User: The target is ribonuclease H: MSDTEASKQVIIYTDGACSKNPGPGGWAAVLKYGEHIKEVSGGEPHTTNQRMEIMAVIGALRVLKQPCDVVVYSDSAYVINCFQQKWYVNWQRNGWRNSKGETVQNRDLWEELLSVMAPHKVQWKKVKGHAGVAWNERCDELARAAIPR

The starting nanobody is: EVQLVESGGGLVQAGGSLRLFCAASGFTVSSNEVAWLRQAPGKRREWVADIISNGATNYADSVKDRFTISRDNAKNTVSLQMNSLKPEDTAIYFCARRIRELPFFVDEVREDGYYWGQGTQVTVSS

The two are predicted to dock like this:
Amino acid sequence: MSDTEASKQVIIYTDGACSKNPGPGGWAAVLKYGEHIKEVSGGEPHTTNQRMEIMAVIGALRVLKQPCDVVVYSDSAYVINCFQQKWYVNWQRNGWRNSKGETVQNRDLWEELLSVMAPHKVQWKKVKGHAGVAWNERCDELARAAIPR
Amino acid sequence: EVQLVESGGGLVQAGGSLRLFCAASGFTVSSNEVAWLRQAPGKRREWVADIISNGATNYADSVKDRFTISRDNAKNTVSLQMNSLKPEDTAIYFCARRIRELPFFVDEVREDGYYWGQGTQVTVSS
Repeated sequence: MSDTEASKQVIIYTDGACSKNPGPGGWAAVLKYGEHIKEVSGGEPHTTNQRMEIMAVIGALRVLKQPCDVVVYSDSAYVINCFQQKWYVNWQRNGWRNSKGETVQNRDLWEELLSVMAPHKVQWKKVKGHAGVAWNERCDELARAAIPR
Repeated sequence: EVQLVESGGGLVQAGGSLRLFCAASGFTVSSNEVAWLRQAPGKRREWVADIISNGATNYADSVKDRFTISRDNAKNTVSLQMNSLKPEDTAIYFCARRIRELPFFVDEVREDGYYWGQGTQVTVSS
């Protein structure tokens, strides 16, 4: 066991939002490690809800300084299902094509997410319990606040 | 016992360069988060750069692209190369080891979160 990885579990809550879809959007995440909390967010003038949902996880993982055991809580079925149903495995095998033979939507962000995830051990969970709902609501507030005018 | 000893400070004209050195004993730099922090006259101590156990480096926005942190595991030292120095870089520079390495950056510097060196003065004249 390396001194740096087995004991560092980081809990991450994520959310994305758009004022129009497509249109201005924001993303946010809350990272927790023991009593330490980090809030991060960003906005884009021309984006989609799905892109902001992926960006929230990318943005969160980019603030990690080292390989971690990570638990990501998300309300996004789009993000959760990609990993639970292993959509990305099929896309990597077939050259990132959907059932119509077209390039998969948001391939650029999916590839970036897979890259930033690589050093980490990531689990995907649905938000639950009073505390989990509160942190997810905080992410929604931060994401909406980050939407550019 | 954990000790950090800084050296390499001095007087330099704006636009110049300096290299700071931090000699560590009582721990290995390759297994720890080691940082440079600075304190300008009348200001709070601010974080400048760090290098963590896996070798990743991080920089404050104010020094990004001008400063480079590195370590020499064989000599158990950490260095800070400071280029394109500005008068606002004038400060006492401290080498510090975080007591417990954190997996993400936290914005506030807590002095009780580090083992500190004595500091080395850097003065940048205009």

Reply: All structures and binding changes here are computed from predicted interfaces rather than measured.

User: What does F105K do in the nanobody's CDR3?

Reply: Phe105 rests against target Lys65. The substitution is predicted to leave stability about the same, so the start remains the reference. Lys105 only grazes target Lys38 and Lys65, suggesting the ring is dispensable in this setting.

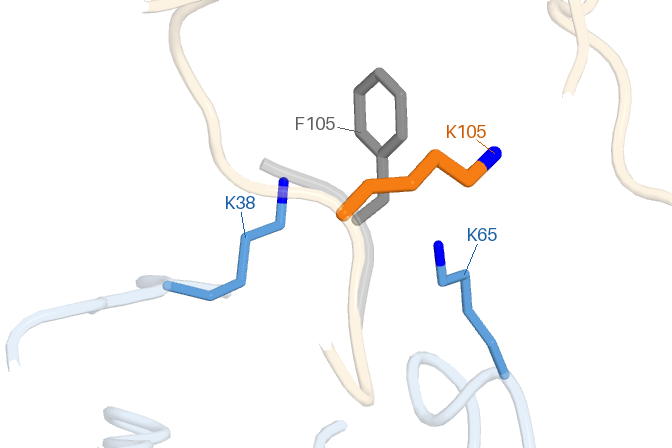
F105K with Lys38 and Lys65, showing the old side chain in gray, the new in orange and target residues in blue. Dashes in these pictures mark polar contacts in a single prediction; the description keeps to bonds found in a majority of the models.

User: And its neighbor, with F104M?

Reply: Phe104 nestles among target Val10, Leu31, Lys32, Tyr33, His36, Lys38, Val63 and Leu64. Methionine is predicted to destabilize the complex greatly. No reliable binding mode emerges; perhaps a flexible chain cannot replace the broad ring.

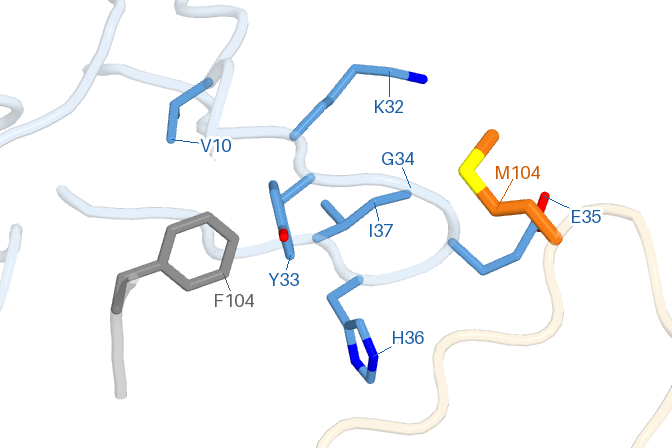
F104M overlaid on the reference pose, with target Val10 and Lys32 through Ile37.

User: What about I52F/G113E?

Reply: Ile52 in CDR2 lies against target Lys65, while Gly113 in CDR3 has no steady contact. The pair is predicted to stabilize the complex and becomes the reference. Phe52 only brushes Lys65, but Glu113 leans on and hydrogen-bonds to target His36. Binder Asn54 gains a hydrogen bond to the Lys65 backbone, while binder Glu33 and Asp50 lose their salt bridges to that lysine and binder Arg98 no longer puts a like charge beside it. Neither substitution can take sole credit.

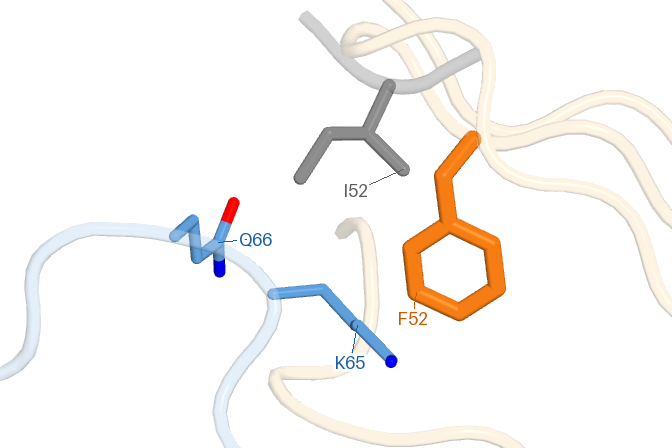
I52F with target Lys65 and Gln66.

User: How does F104L fare?

Reply: Phe104 now touches target Leu31, Tyr33, His36, Lys38 and Val63. Leucine is predicted to destabilize the complex. It picks up target Leu64 but loses His36 and Lys38, probably because it covers less of the patch.

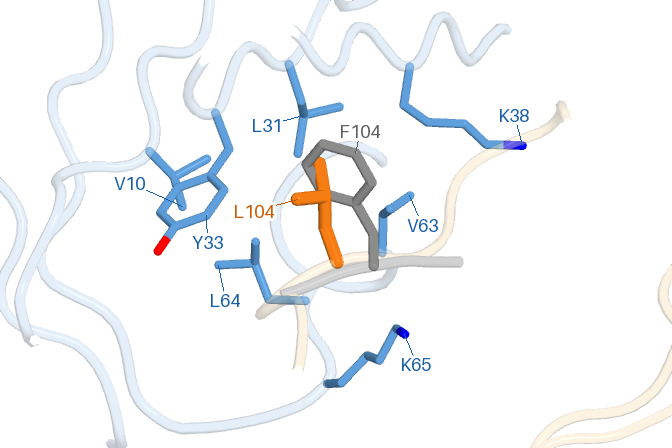
F104L with target residues including Leu31, Tyr33, Val63 and Leu64.

User: What happens with S31D in CDR1?

Reply: Ser31 has no lasting target contact. Predicted stability is essentially unchanged, and the reference stays. Asp31 also finds no partner, which likely explains the indifference.

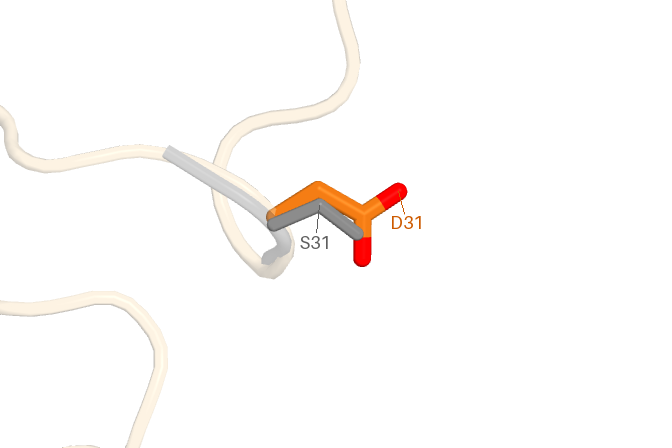
S31D, with no target residue close enough to draw.

User: And N58D in CDR2?

Reply: Asn58 likewise lacks a steady contact. This step is predicted to stabilize the complex and is carried forward. Asp58 gains no partner, so the contacts do not explain the result.

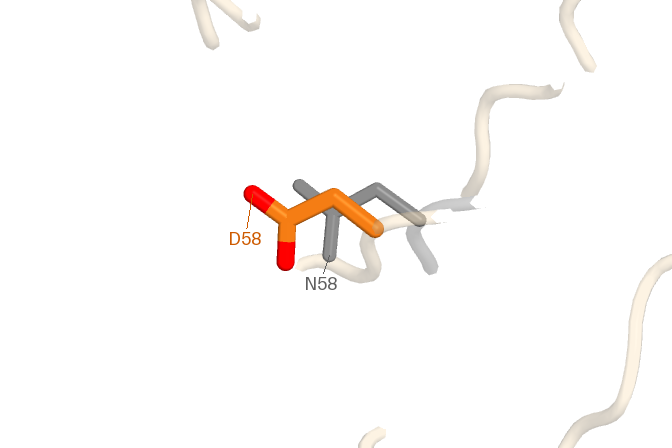
N58D, with no target residue near enough to show.

User: What does L102E/E113D do?

Reply: Leu102 in CDR3 lies against target Tyr33 and His36, and its backbone hydrogen-bonds to target Gln66; Glu113 bonds to His36. Together the substitutions are predicted to destabilize the complex severely, and the nanobody cannot be placed with confidence. A charge against aromatic rings, a shorter reach at 113, or both could be responsible.

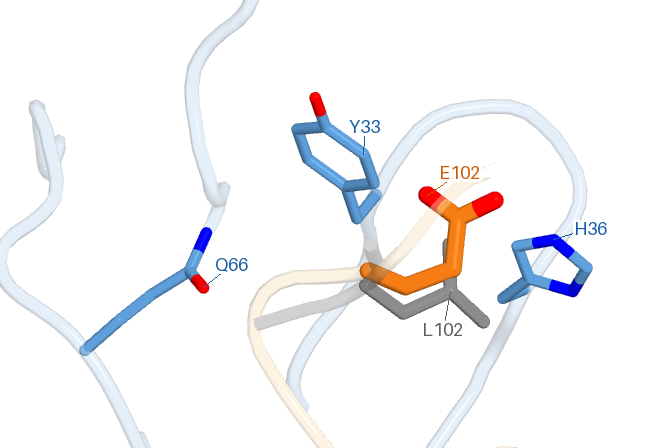
L102E with target Tyr33, His36 and Gln66.

User: What about R100E in CDR3?

Reply: Arg100 skims target Ser7 and Lys8. Reversing its charge is predicted to stabilize the complex, giving a new reference. Glu100 forms a salt bridge with Lys8, which also gains a hydrogen bond from binder Glu101's backbone and contact with binder Pro103. An acid plausibly suits this lysine better than another positive charge.

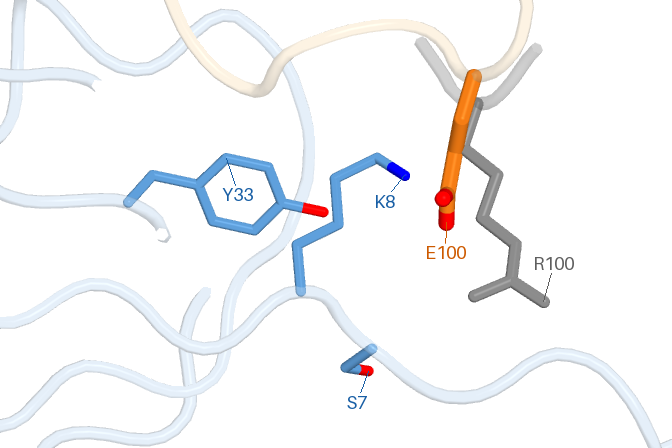
R100E with target Ser7, Lys8 and Tyr33.

User: And S31D/E100R?

Reply: Ser31 has no steady partner, while Glu100 pairs with target Lys8. This combination is predicted to destabilize the complex. Asp31 stays unengaged, Arg100 merely grazes target Glu5 and Ala6, and the recently gained Lys8 contacts disappear. Since S31D alone looks neutral, the returning arginine is the likely cause.

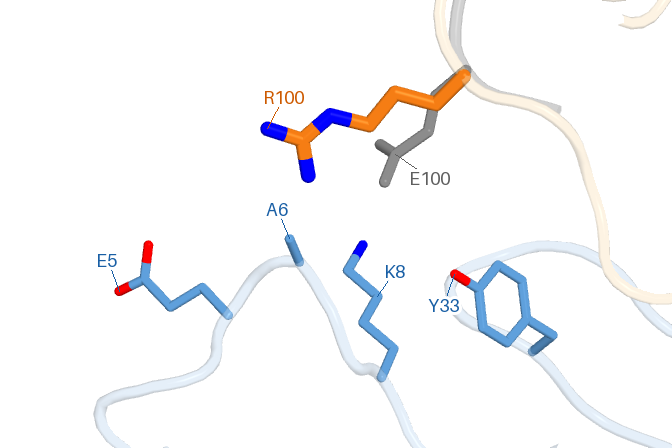
E100R with target Glu5, Ala6, Lys8 and Tyr33.

User: How does F52L/F105A compare?

Reply: Both phenylalanines rest on target Lys65 in the current reference. Replacing them is predicted to destabilize the complex sharply. Leu52 still touches Lys65, whereas Ala105 keeps only its backbone hydrogen bond to target Lys38. Thinner packing around Lys65 may be the cost, though the two effects cannot be separated.

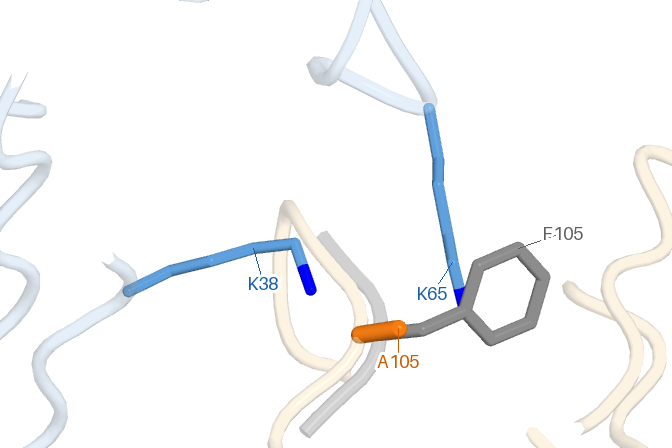
F105A with target Lys38 and Lys65.

User: What does D112G do in CDR3?

Reply: Asp112 makes no persistent target contact. The complex is predicted to be about as stable as before, so the reference stands. Gly112 makes none either, suggesting this side chain contributes little.

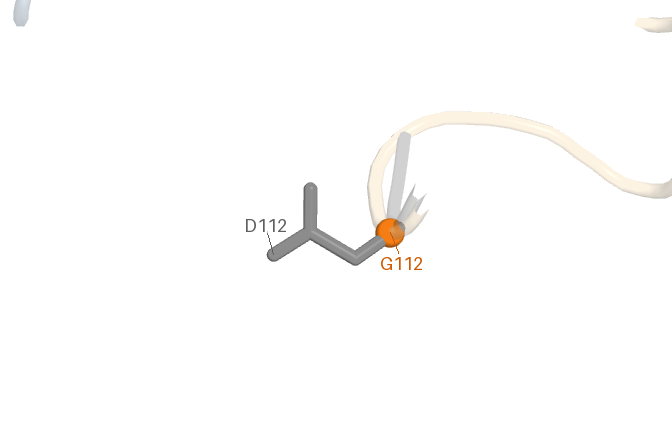
D112G, with no target residue within drawing range.

User: What about F104Y?

Reply: Phe104 still sits among target Leu31, Tyr33, His36, Lys38 and Val63. Adding a hydroxyl is predicted to destabilize the complex. Tyr104 retains most of the packing and hydrogen-bonds to the target backbone at Leu31, Tyr33 and His36, but those bonds may not repay the cost of stripping water from a polar group.

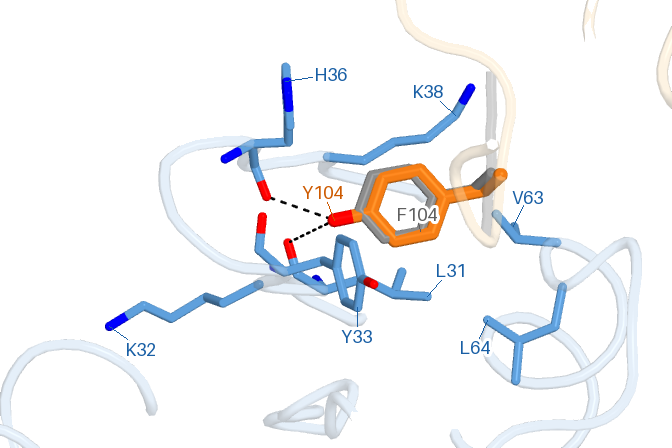
F104Y with target residues including Leu31, Tyr33, His36 and Lys38.

User: And E113Q?

Reply: Glu113 hydrogen-bonds to target His36. The neutral amide is predicted to destabilize the complex. Gln113 keeps that bond, so contacts alone give no explanation; the negative charge may matter.

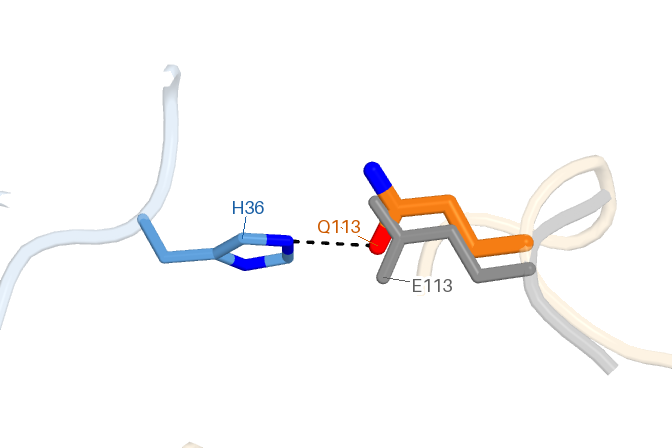
E113Q with target His36.

User: What happens with P103W/F104E?

Reply: Pro103 touches target Lys8, Val10 and Tyr33 and shares a backbone hydrogen bond with target Lys65. Phe104 occupies the target patch around Leu31 and Val63. This step is predicted to destabilize the complex greatly, leaving no dependable pose. Added bulk, lost loop rigidity and a charge in a largely nonpolar site could all contribute.

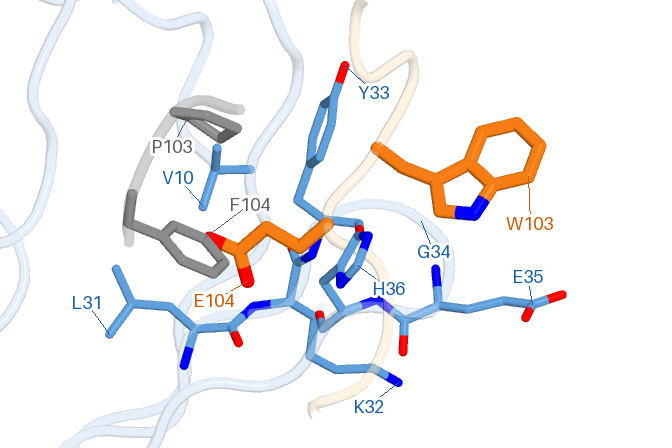
P103W/F104E overlaid on the reference pose, with target Val10 and Leu31 through His36.

User: How about F52L/E113L?

Reply: Phe52 lies on target Lys65, and Glu113 bonds to target His36. The leucines are predicted to destabilize the complex strongly. Each touches the same partner, but the His36 hydrogen bond is gone, as is binder Val106's contact there. Losing the acid probably hurts, although F52L also appears in another heavily destabilized pair and may share the blame.

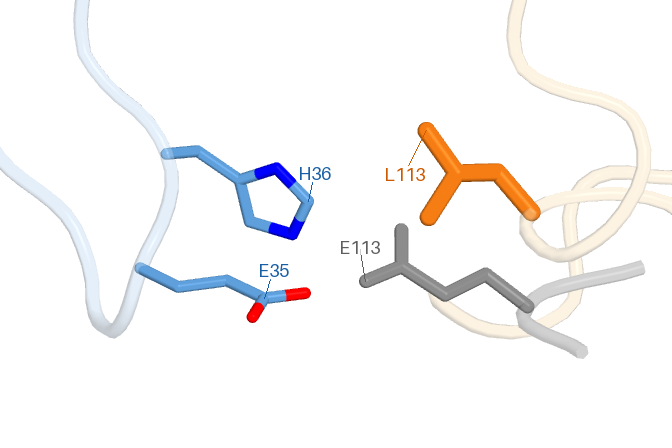
E113L with target Glu35 and His36.

User: And L102P?

Reply: Leu102 contacts target Tyr33 and His36, with a backbone hydrogen bond to target Gln66. Proline is predicted to destabilize the complex by a wide margin. It keeps only Tyr33, probably because its ring has less reach, constrains the loop and lacks a backbone amide hydrogen.

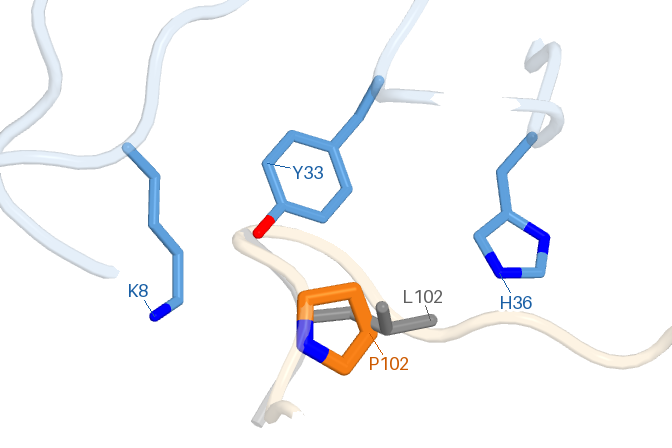
L102P with target Lys8, Tyr33 and His36.

User: Which design ranks highest overall?

Reply: The reference carrying I52F/N58D/R100E/G113E, which is predicted to form a far more stable complex than the start: EVQLVESGGGLVQAGGSLRLFCAASGFTVSSNEVAWLRQAPGKRREWVADIFSNGATDYADSVKDRFTISRDNAKNTVSLQMNSLKPEDTAIYFCARRIEELPFFVDEVREDEYYWGQGTQVTVSS

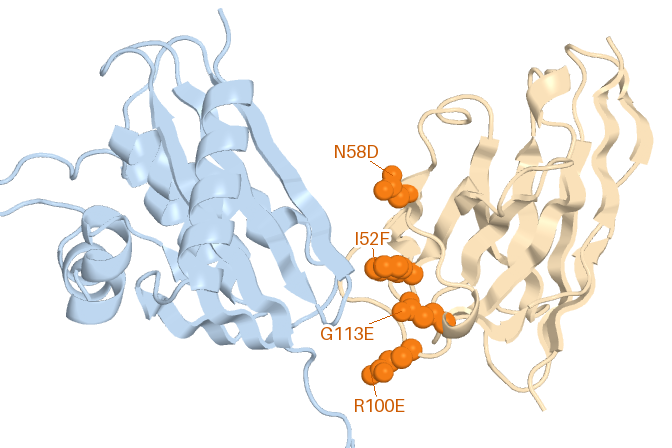
The whole final complex, with the target pale blue, the binder pale orange and side chains that differ from the start as orange spheres.

User: What does this target want from a binder?

Reply: The predictions favor a nonpolar CDR3 core of Leu102, Pro103 and Phe104 against the target surface around Tyr33. At 104, phenylalanine outranks leucine, tyrosine and especially methionine. Binder Phe52 and Phe105 rest on target Lys65; lysine at 105 looks tolerable in the starting design, but shrinking both rings together is disfavored.

Around that core, the predictions favor glutamate at binder position 100 for target Lys8 and at 113 for target His36, plus aspartate at 58 for reasons the contacts leave open. They argue against proline at 102, arginine at 100 and a neutral replacement for Glu113. Acids at 102 or 104 also look risky, though that evidence comes only from paired substitutions.